# Nanobody design against an LHH domain-containing protein

The starting design is a nanobody (VHH) modelled against an LHH domain-containing protein, where its three CDR loops and part of its framework meet a patch of helix, strand and loop.

Target sequence: MVYYDPSGYKKKGMDCGGKGDSFGKNDKDEIIEDLGDGTFKIKNWDGYPNGPKPDGPFKILEGEKYDSARKEANKANANIHKQNPSVKGMQIHEVHPVKFGGSPTNITNKIPLTPKEHAKYTTWWNRLLRKIKK

Starting nanobody: EVQLQASGGGLVQPGGSLRLSCAASGILFEKNLVSWYRQAPGKQREVVATITEPDTTNYQDSVEGRFTISRDMAKNTVYLQMNSLKPEDTAVYFCNALLFSNSLLNYWGQGTQVTVSS

Predicted complex (target, then binder):
């Protein structure tokens, strides 16, 4: 059970400090904490809009899982618009985003926002997503 | 118990102004989407102005620039300042609070009559 580092007998150990030093390591470890089960916590909320933060834990939905959940959320949001004229001109934001494993249908996970305010959240979450993708 | 109390309606000449008030008890307007609706005789109730956190507003095209929705958090009250009133603004005006809770909850105040008569 011996690990050899191609760069010689030094380091690596690695240090996770290091390096691996590792690209992504520095920024990602300061932003999220991997929980080891496919989910993570967010450690750094810098720049998050002035509004509700979800508790987590978070995961990233991909492929058909995301497509199905997004479709479900869109259907629920369309029904809210149909039944509530006061929401006209606003967008329904999922506080815990569907892309990050949030409920597509629970009303407790939804808030109405103007397009301008909603864009602040989508910008923040998209920036986070770019930072944590490999 | 949630209660919304609308007031400030009346009779005014074209070009005049009125200020409607909606005072709430049992809920805080800070966390709700609050709207003014109006219903003219023989017409469907329509949304006129909406305010949400943090004081973001939206208006029906026909009133934008003439009507202003605002709130006073200390009094838990939302206002509709109506300027440059026209006969077509004649309606019963209602305030509404929409709460996103375990379900969508709508609370309505009693209407207040606004009449713009030349």
């Amino acid at each position: 059970m011996v690990y050899y580092d191609p760069s010689g007998y030094k380091k690596k150990g690695m240090d996770c400090g290091g390096k691996g030093d590792s690209f992504g390591k520095n920024d990602k470890d300061e932003i999220i904490e991997d929980l080891g089960d496919g989910t993570f916590k967010i450690k750094n909320w810098d720049g998050y809009p002035n509004g509700p933060k979800p508790d987590g834990p978070f995961k990233i939905l991909e492929g058909e899982k995301y497509d199905s959940a997004r479709k479900e959320a869109n259907k629920a949001n369309a029904n809210i618009h149909k039944q509530n004229p006061s929401v006209k001109g606003m967008q329904i934001h999922e506080v815990h985003p569907v892309k990050f494993g949030g409920s597509p249908t629970n009303i407790t996970n939804k808030i109405p926002l103007t397009p301008k305010e909603h864009a602040k959240y989508t910008t923040w979450w998209n920036r986070l997503l770019r930072k944590i993708k490999k | 118990e949630v209660q919304l109390q609308a007031s400030g309606g009346g009779l005014v000449q074209p070009g005049g102004s009125l200020r409607l008030s909606c005072a709430a008890s049992g809920i805080l307007f800070e966390k709700n989407l609050v709207s003014w609706y109006r219903q003219a005789p023989g017409k469907q109730r329509e949304v006129v102005a909406t305010i949400t956190e943090p004081d973001t507003t939206n208006y029906q095209d026909s009133v934008e620039g003439r009507f202003t929705i605002s709130r006073d958090m200390a009094k838990n009250t939302v206002y509709l300042q109506m300027n440059s009133l026209k006969p077509e603004d004649t309606a019963v005006y209602f305030c509404n609070a929409l709460l996103f809770s375990n379900s969508l909850l709508n609370y309505w105040g009693q209407g207040t009559q606004v009449t713009v008569s030349s």

Residues are numbered sequentially along each chain, not by an antibody scheme. In CDR3, F100 lies among target I80, I92, I107, K110 and P112, with L104 alongside on target I80 and I107. Binder L98 and N106 both meet target N84. CDR1 L33 rests on target S86, M90 and P112, and framework Y37 hydrogen-bonds to the backbone of target S86. In CDR2, T52 touches target M90, T56 touches target T114, and N58 bonds to the backbone of target K88.

Every structure and outcome described here is computed, not measured. Each mutant is made from and compared with the template, the best design up to that point.

## 1. T56G and L104I

T56G with L104I gives a large predicted gain and becomes the template. Without its side chain, binder position 56 only grazes target T114 and M90, while I104 keeps leucine's partners, target I80 and I107. Binder T52 gains a hydrogen bond to the backbone of target P112, and binder N106 loses its bond to target N84. Glycine may let CDR2 settle more comfortably, but neither substitution can be credited alone.

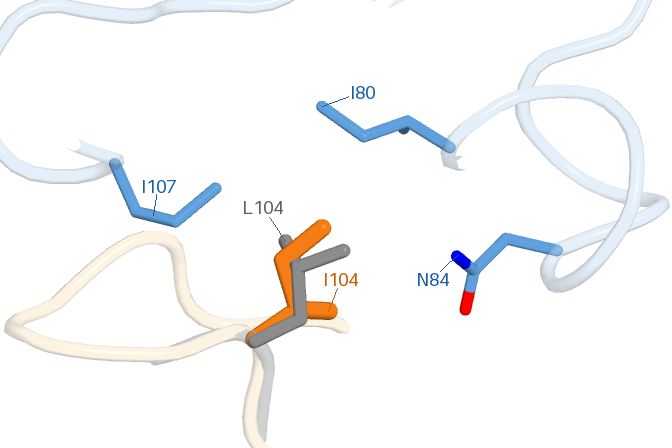
L104I beside target I80, N84 and I107, with the old side chain gray, the new one orange and target residues blue. The close-ups each come from a single predicted structure, whose polar contacts are dashed; only those that persist from model to model count as bonds in the text.

## 2. K31E and S103D

With K31E and S103D, predicted binding is reduced. In the template, CDR1 K31 lies against target I111 and bonds to the backbone of target T108; glutamate makes no lasting contact. CDR3 position 103 only skims target I107 either way. The lost lysine contacts are a plausible cause, though the added negative charge could also matter.

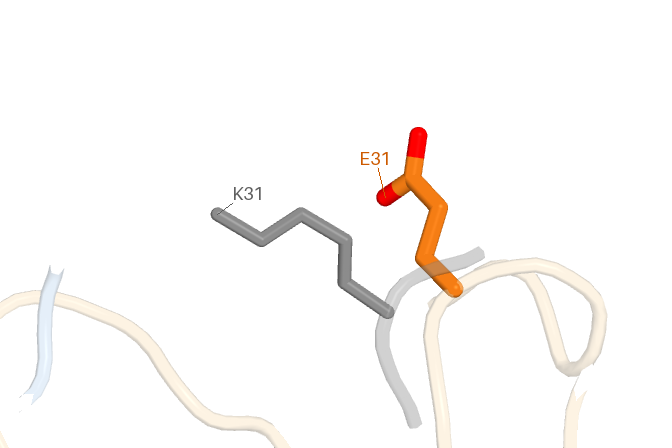
K31E, with the old binder laid onto the new pose and no target residue near enough to draw.

## 3. L33F and F100L

Combining L33F and F100L brings a large predicted loss. Template L33 contacts target S86, V87 and P112, next to the largely hydrophobic patch occupied by binder F100. The mutant cannot be placed reliably, so its contacts are unknown. Crowding at position 33, underfilling at position 100, or both may be responsible.

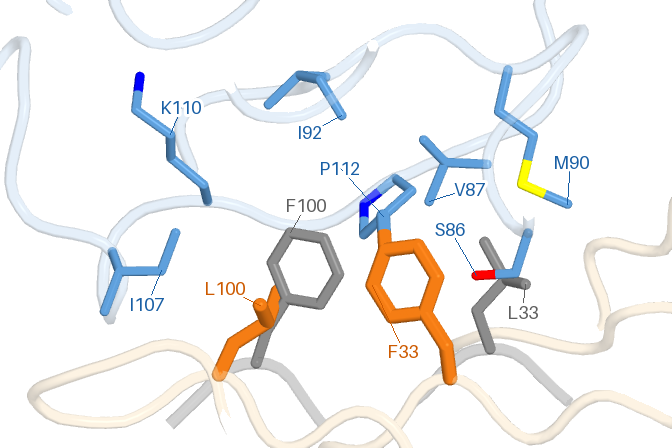
F100L and L33F among target S86, V87, M90, I92, I107, K110 and P112.

## 4. K31R and S101T

K31R and S101T leave predicted binding essentially unchanged, and neither is kept. R31 still touches target I111 but lacks lysine's bond to target T108, and binder T52 loses its bond to target P112, so neither bond appears essential. CDR3 position 101 retains its backbone-to-backbone hydrogen bond with target T108.

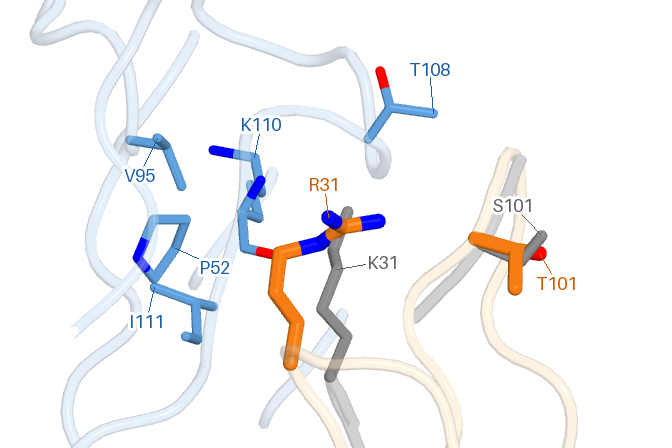
K31R and S101T near target P52, V95, T108, K110 and I111.

## 5. G56V and F100W

The mutant carrying G56V and F100W is expected to be a much weaker binder. The template's light contact at G56 and extensive packing at F100 give way to an uncertain placement. Tryptophan may be too big for the phenylalanine site, and valine puts a branched side chain back into CDR2, but their effects cannot be separated.

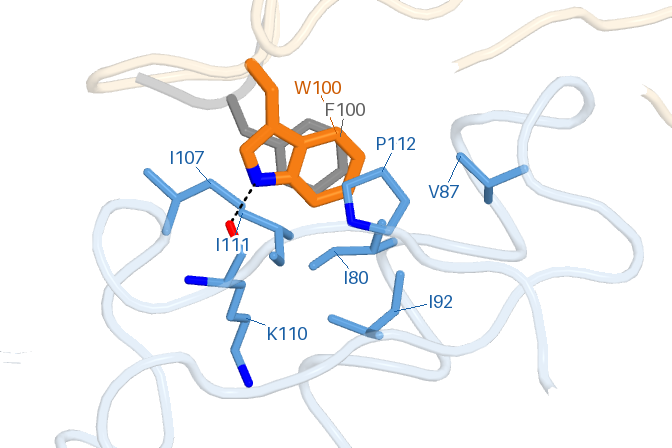
F100W with target I80, V87, I92, I107, K110, I111 and P112.

## 6. D55G and N58R

D55G and N58R together are predicted to boost binding, and both enter the template. R58 preserves asparagine's bond to the backbone of target K88 and lays its longer chain along target K88, G89 and M90. Binder D55 has no stable contact, whereas G55 brushes target E117.

Binder T52 now meets target L113 and E117, trading its hydrogen bond to target P112 for one to E117, while binder F100 loses touch with target I92. Removing an acid may ease the approach of CDR2 to that glutamate, although the added arginine packing could contribute too.

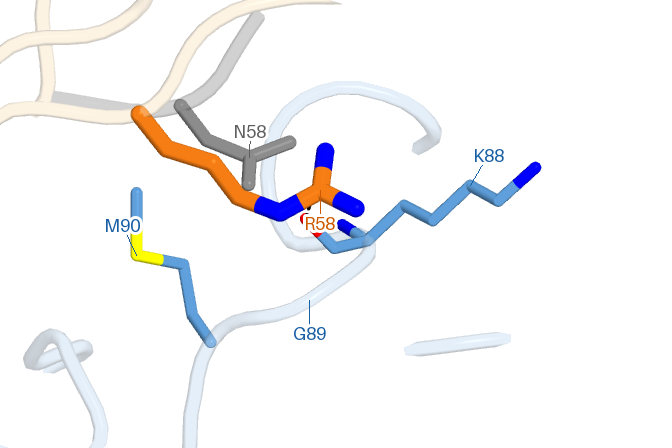
N58R alongside target K88, G89 and M90.

## 7. L33V and I104V

L33V plus I104V produces a predicted loss. V33 keeps target P112 but no longer reaches S86 or V87, and V104 keeps target I107 but gives up I80 and N84. New contacts from binder T50 to the backbone of target S86 and from binder P54 to target I111 do not compensate. Valine seems too short at one or both sites.

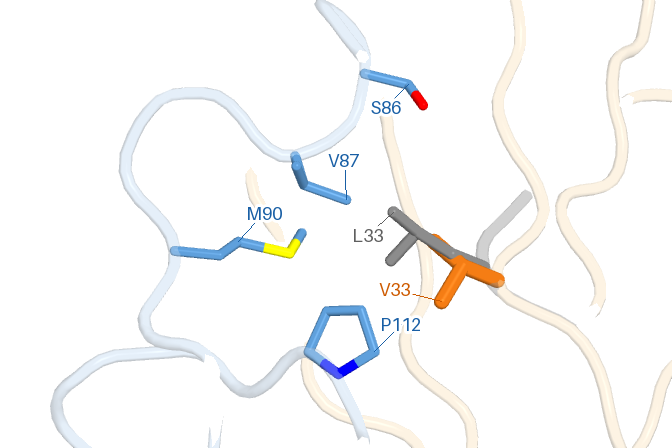
L33V facing target S86, V87, M90 and P112.

## 8. S103Y

S103Y makes no appreciable difference to predicted binding, so the template stands. Despite its large ring, tyrosine only skims target I107, just as serine does.

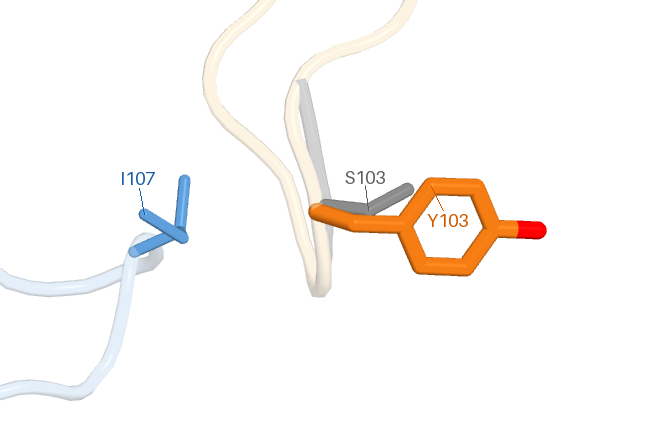
S103Y next to target I107.

## 9. P54L

With P54L, predicted binding is improved, and the substitution is carried forward. Proline at this CDR2 position contacts target L113 and E117; leucine keeps L113 and reaches target Y121 on a helix. A longer, flexible hydrocarbon chain probably covers this leucine and tyrosine surface better, and releasing proline's backbone constraint may also help.

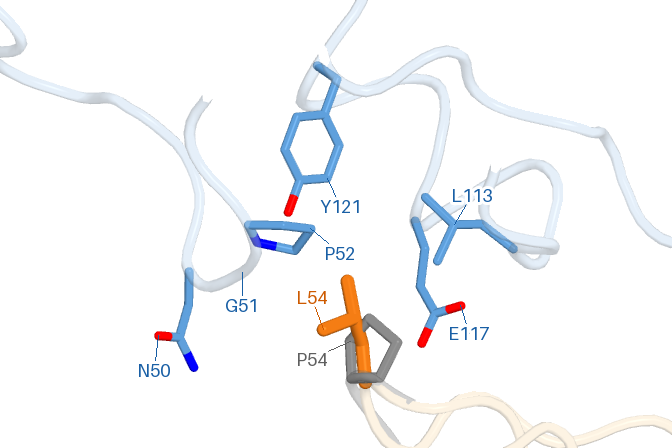
P54L amid target N50, G51, P52, L113, E117 and Y121.

## 10. S35M and F100D

S35M and F100D are predicted to diminish binding sharply. Template S35 makes only glancing contact with target S86, while F100 lies against target I80, I107, K110 and P112. No dependable arrangement emerges for the mutant. Burying an aspartate in this mostly nonpolar site is probably costly, though the bulkier methionine may share the blame.

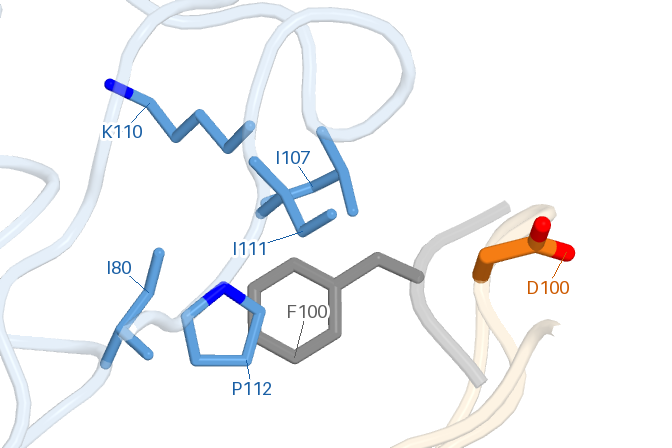
F100D laid onto the earlier design's pose, with target I80, I107, K110, I111 and P112.

## 11. R58Y and S103G

R58Y with S103G is predicted to bind about as well as the template and is not adopted. Y58 covers target K88 and G89, losing arginine's backbone hydrogen bond and its contact with target M90, but also removing a positive charge close to that lysine. G103 remains marginal to target I107.

Elsewhere, binder Y37 and N96 gain hydrogen bonds to target S86, Y37 meets target P85, and binder S101 loses its bond to target T108. These changes appear to balance.

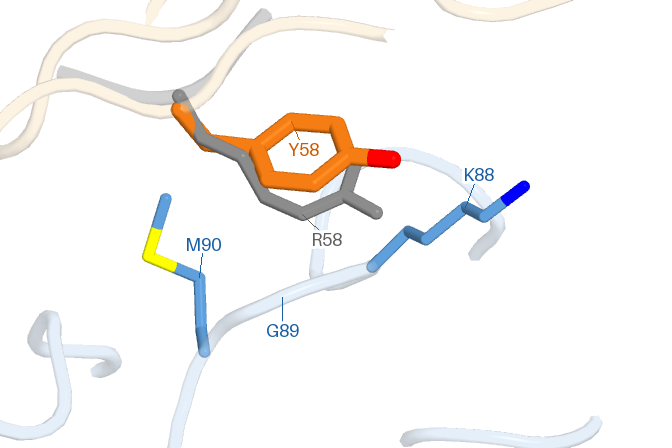
R58Y beside target K88, G89 and M90.

## 12. R58F and S101G

After R58F and S101G, predicted binding stays level and the template is retained. F58 spans target K88, G89 and M90 without arginine's hydrogen bond or charge, and G101 keeps the backbone bond to target T108. Binder Y37 and N96 again bond to target S86, and binder F100 regains target I92. An aromatic ring seems an adequate alternative to arginine on this loop.

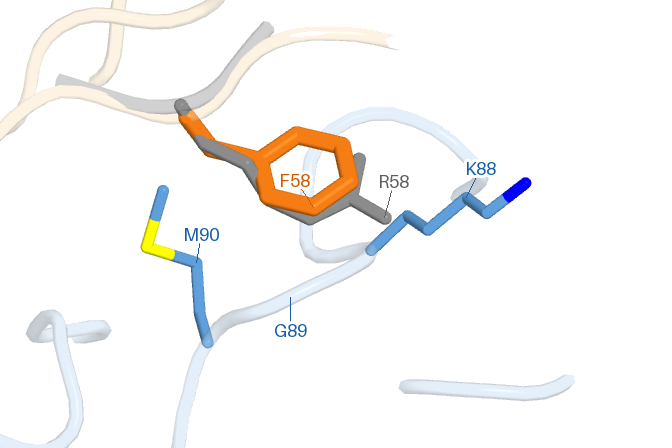
R58F against target K88, G89 and M90.

## 13. T57S

T57S is neutral for predicted binding and is left out. Both side chains at this CDR2 position scarcely reach target T114, suggesting that threonine's methyl group contributes little.

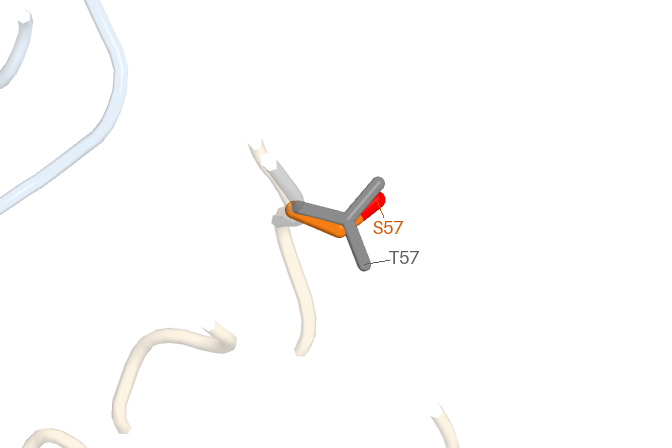
T57S, with no target residue close enough to be shown.

## 14. S103N

S103N leaves predicted binding about the same, and serine stays. Asparagine has the same faint contact with target I107, consistent with a position at the rim of the interface.

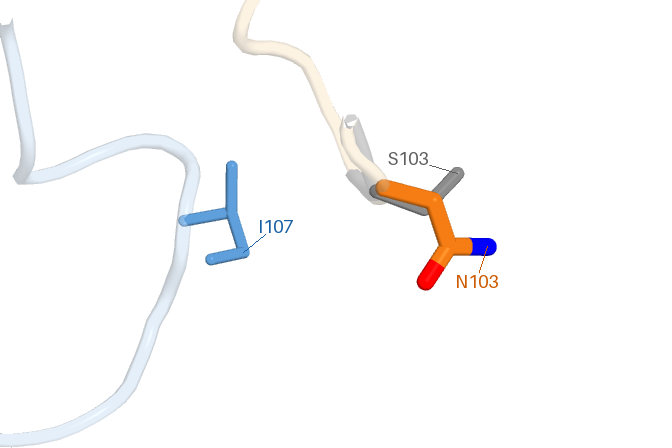
S103N near target I107.

## 15. T52A

The T52A mutant is expected to be a weaker binder. Template T52 sits against target M90, L113 and E117 and hydrogen-bonds to the glutamate. Alanine retains only M90, and a new contact between binder L54 and target P52 does not make up the difference. Threonine's hydroxyl and its bulk probably both help.

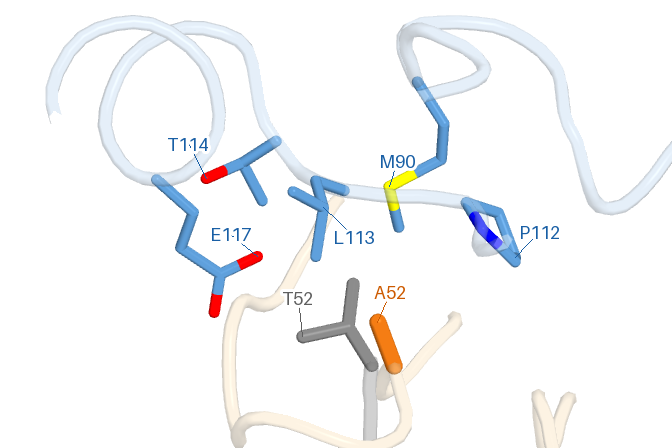
T52A with target M90, P112, L113, T114 and E117.

## 16. S101N

With S101N, predicted binding is unchanged, and so is the template. The hydrogen bond to target T108 persists. It joins the two backbones, which likely explains why different side chains are tolerated here.

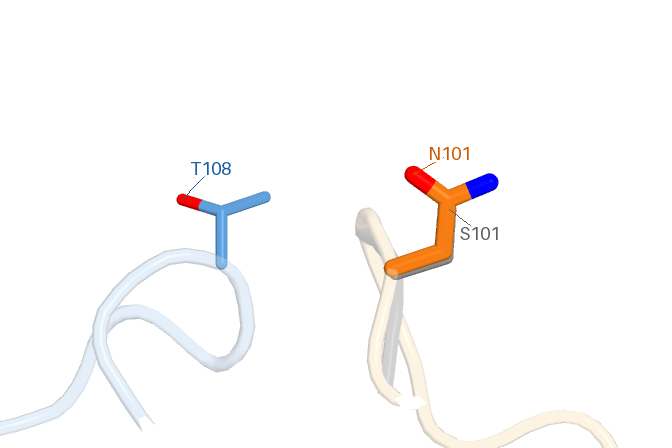
S101N opposite target T108.

## 17. T52D and S101G

T52D with S101G leads to a large predicted loss. D52 still touches target L113 and forms hydrogen bonds to target T114, but abandons target M90 and E117. The backbone bond from binder G56 to that glutamate also disappears. Added packing by binder L33, L54 and F100 does not offset this.

G101 keeps its bond to target T108 and is tolerated in mutant 12, so the aspartate is the likelier cause, presumably through repulsion from target E117.

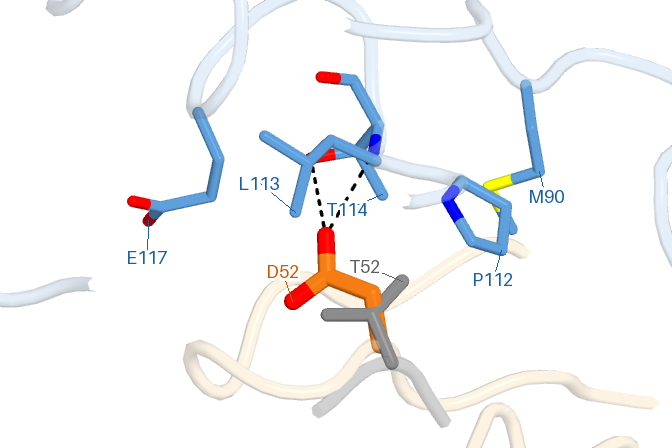
T52D among target M90, P112, L113, T114 and E117.

## 18. R58Y

R58Y alone yields neither a predicted gain nor a loss, and arginine remains. Tyrosine again rests on target K88 and G89, giving up the hydrogen bond and target M90 while relieving the like-charge pairing. The contacts of binder Y37 and N96 seen in mutant 11 recur, so they do not require S103G.

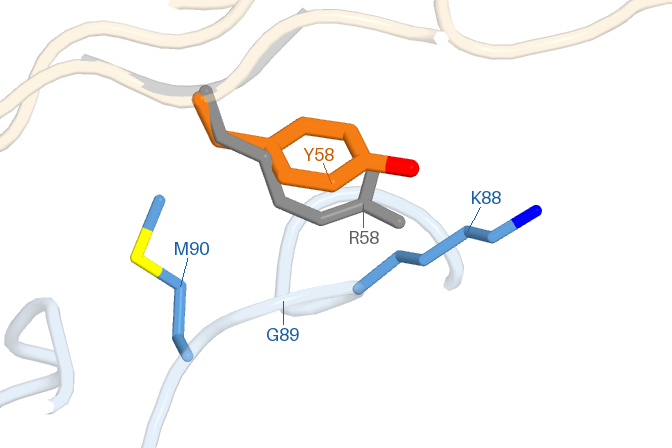
R58Y next to target K88, G89 and M90.

## The resulting design and what the target favors

The best design overall is mutant 9, which carries P54L, D55G, T56G, N58R and L104I. Its interface is confidently modelled, and its predicted binding is greatly improved over the start.

Final nanobody: EVQLQASGGGLVQPGGSLRLSCAASGILFEKNLVSWYRQAPGKQREVVATITELGGTRYQDSVEGRFTISRDMAKNTVYLQMNSLKPEDTAVYFCNALLFSNSILNYWGQGTQVTVSS

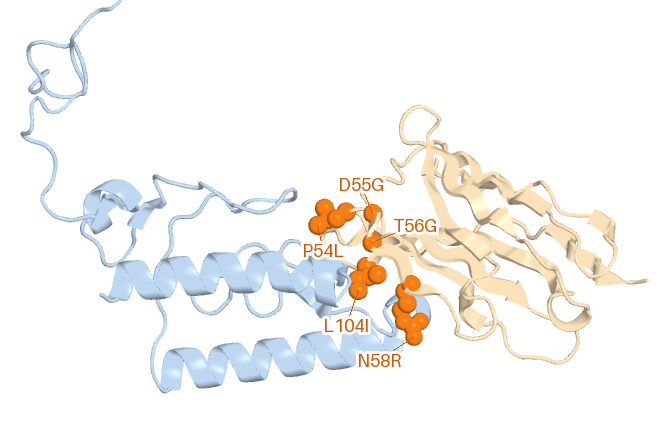
The whole final complex, with the target pale blue, the binder pale orange and side chains that differ from the start as orange spheres.

The predictions favor a hydrophobic center of binder L33, F100 and I104, covering target I80, V87, I107 and P112. Phenylalanine is the safest choice at position 100: every mutant replacing it loses a reliable placement, although each carries a second substitution. Shortening positions 33 and 104 together is also unfavorable.

In CDR2, the models favor threonine at 52 to bond with target E117 and leucine at 54 to reach target L113 and Y121. Glycines at binder 55 and 56 accompany predicted gains, though neither is tested alone. Binder position 58 accepts arginine, tyrosine or phenylalanine, all large enough to lie along target K88 and G89.

Binder positions 57, 101 and 103 tolerate the uncharged replacements tried but show no predicted benefit from them. New acidic side chains are best avoided, particularly near target E117: every mutant that adds one has reduced predicted binding, although none isolates the effect of charge.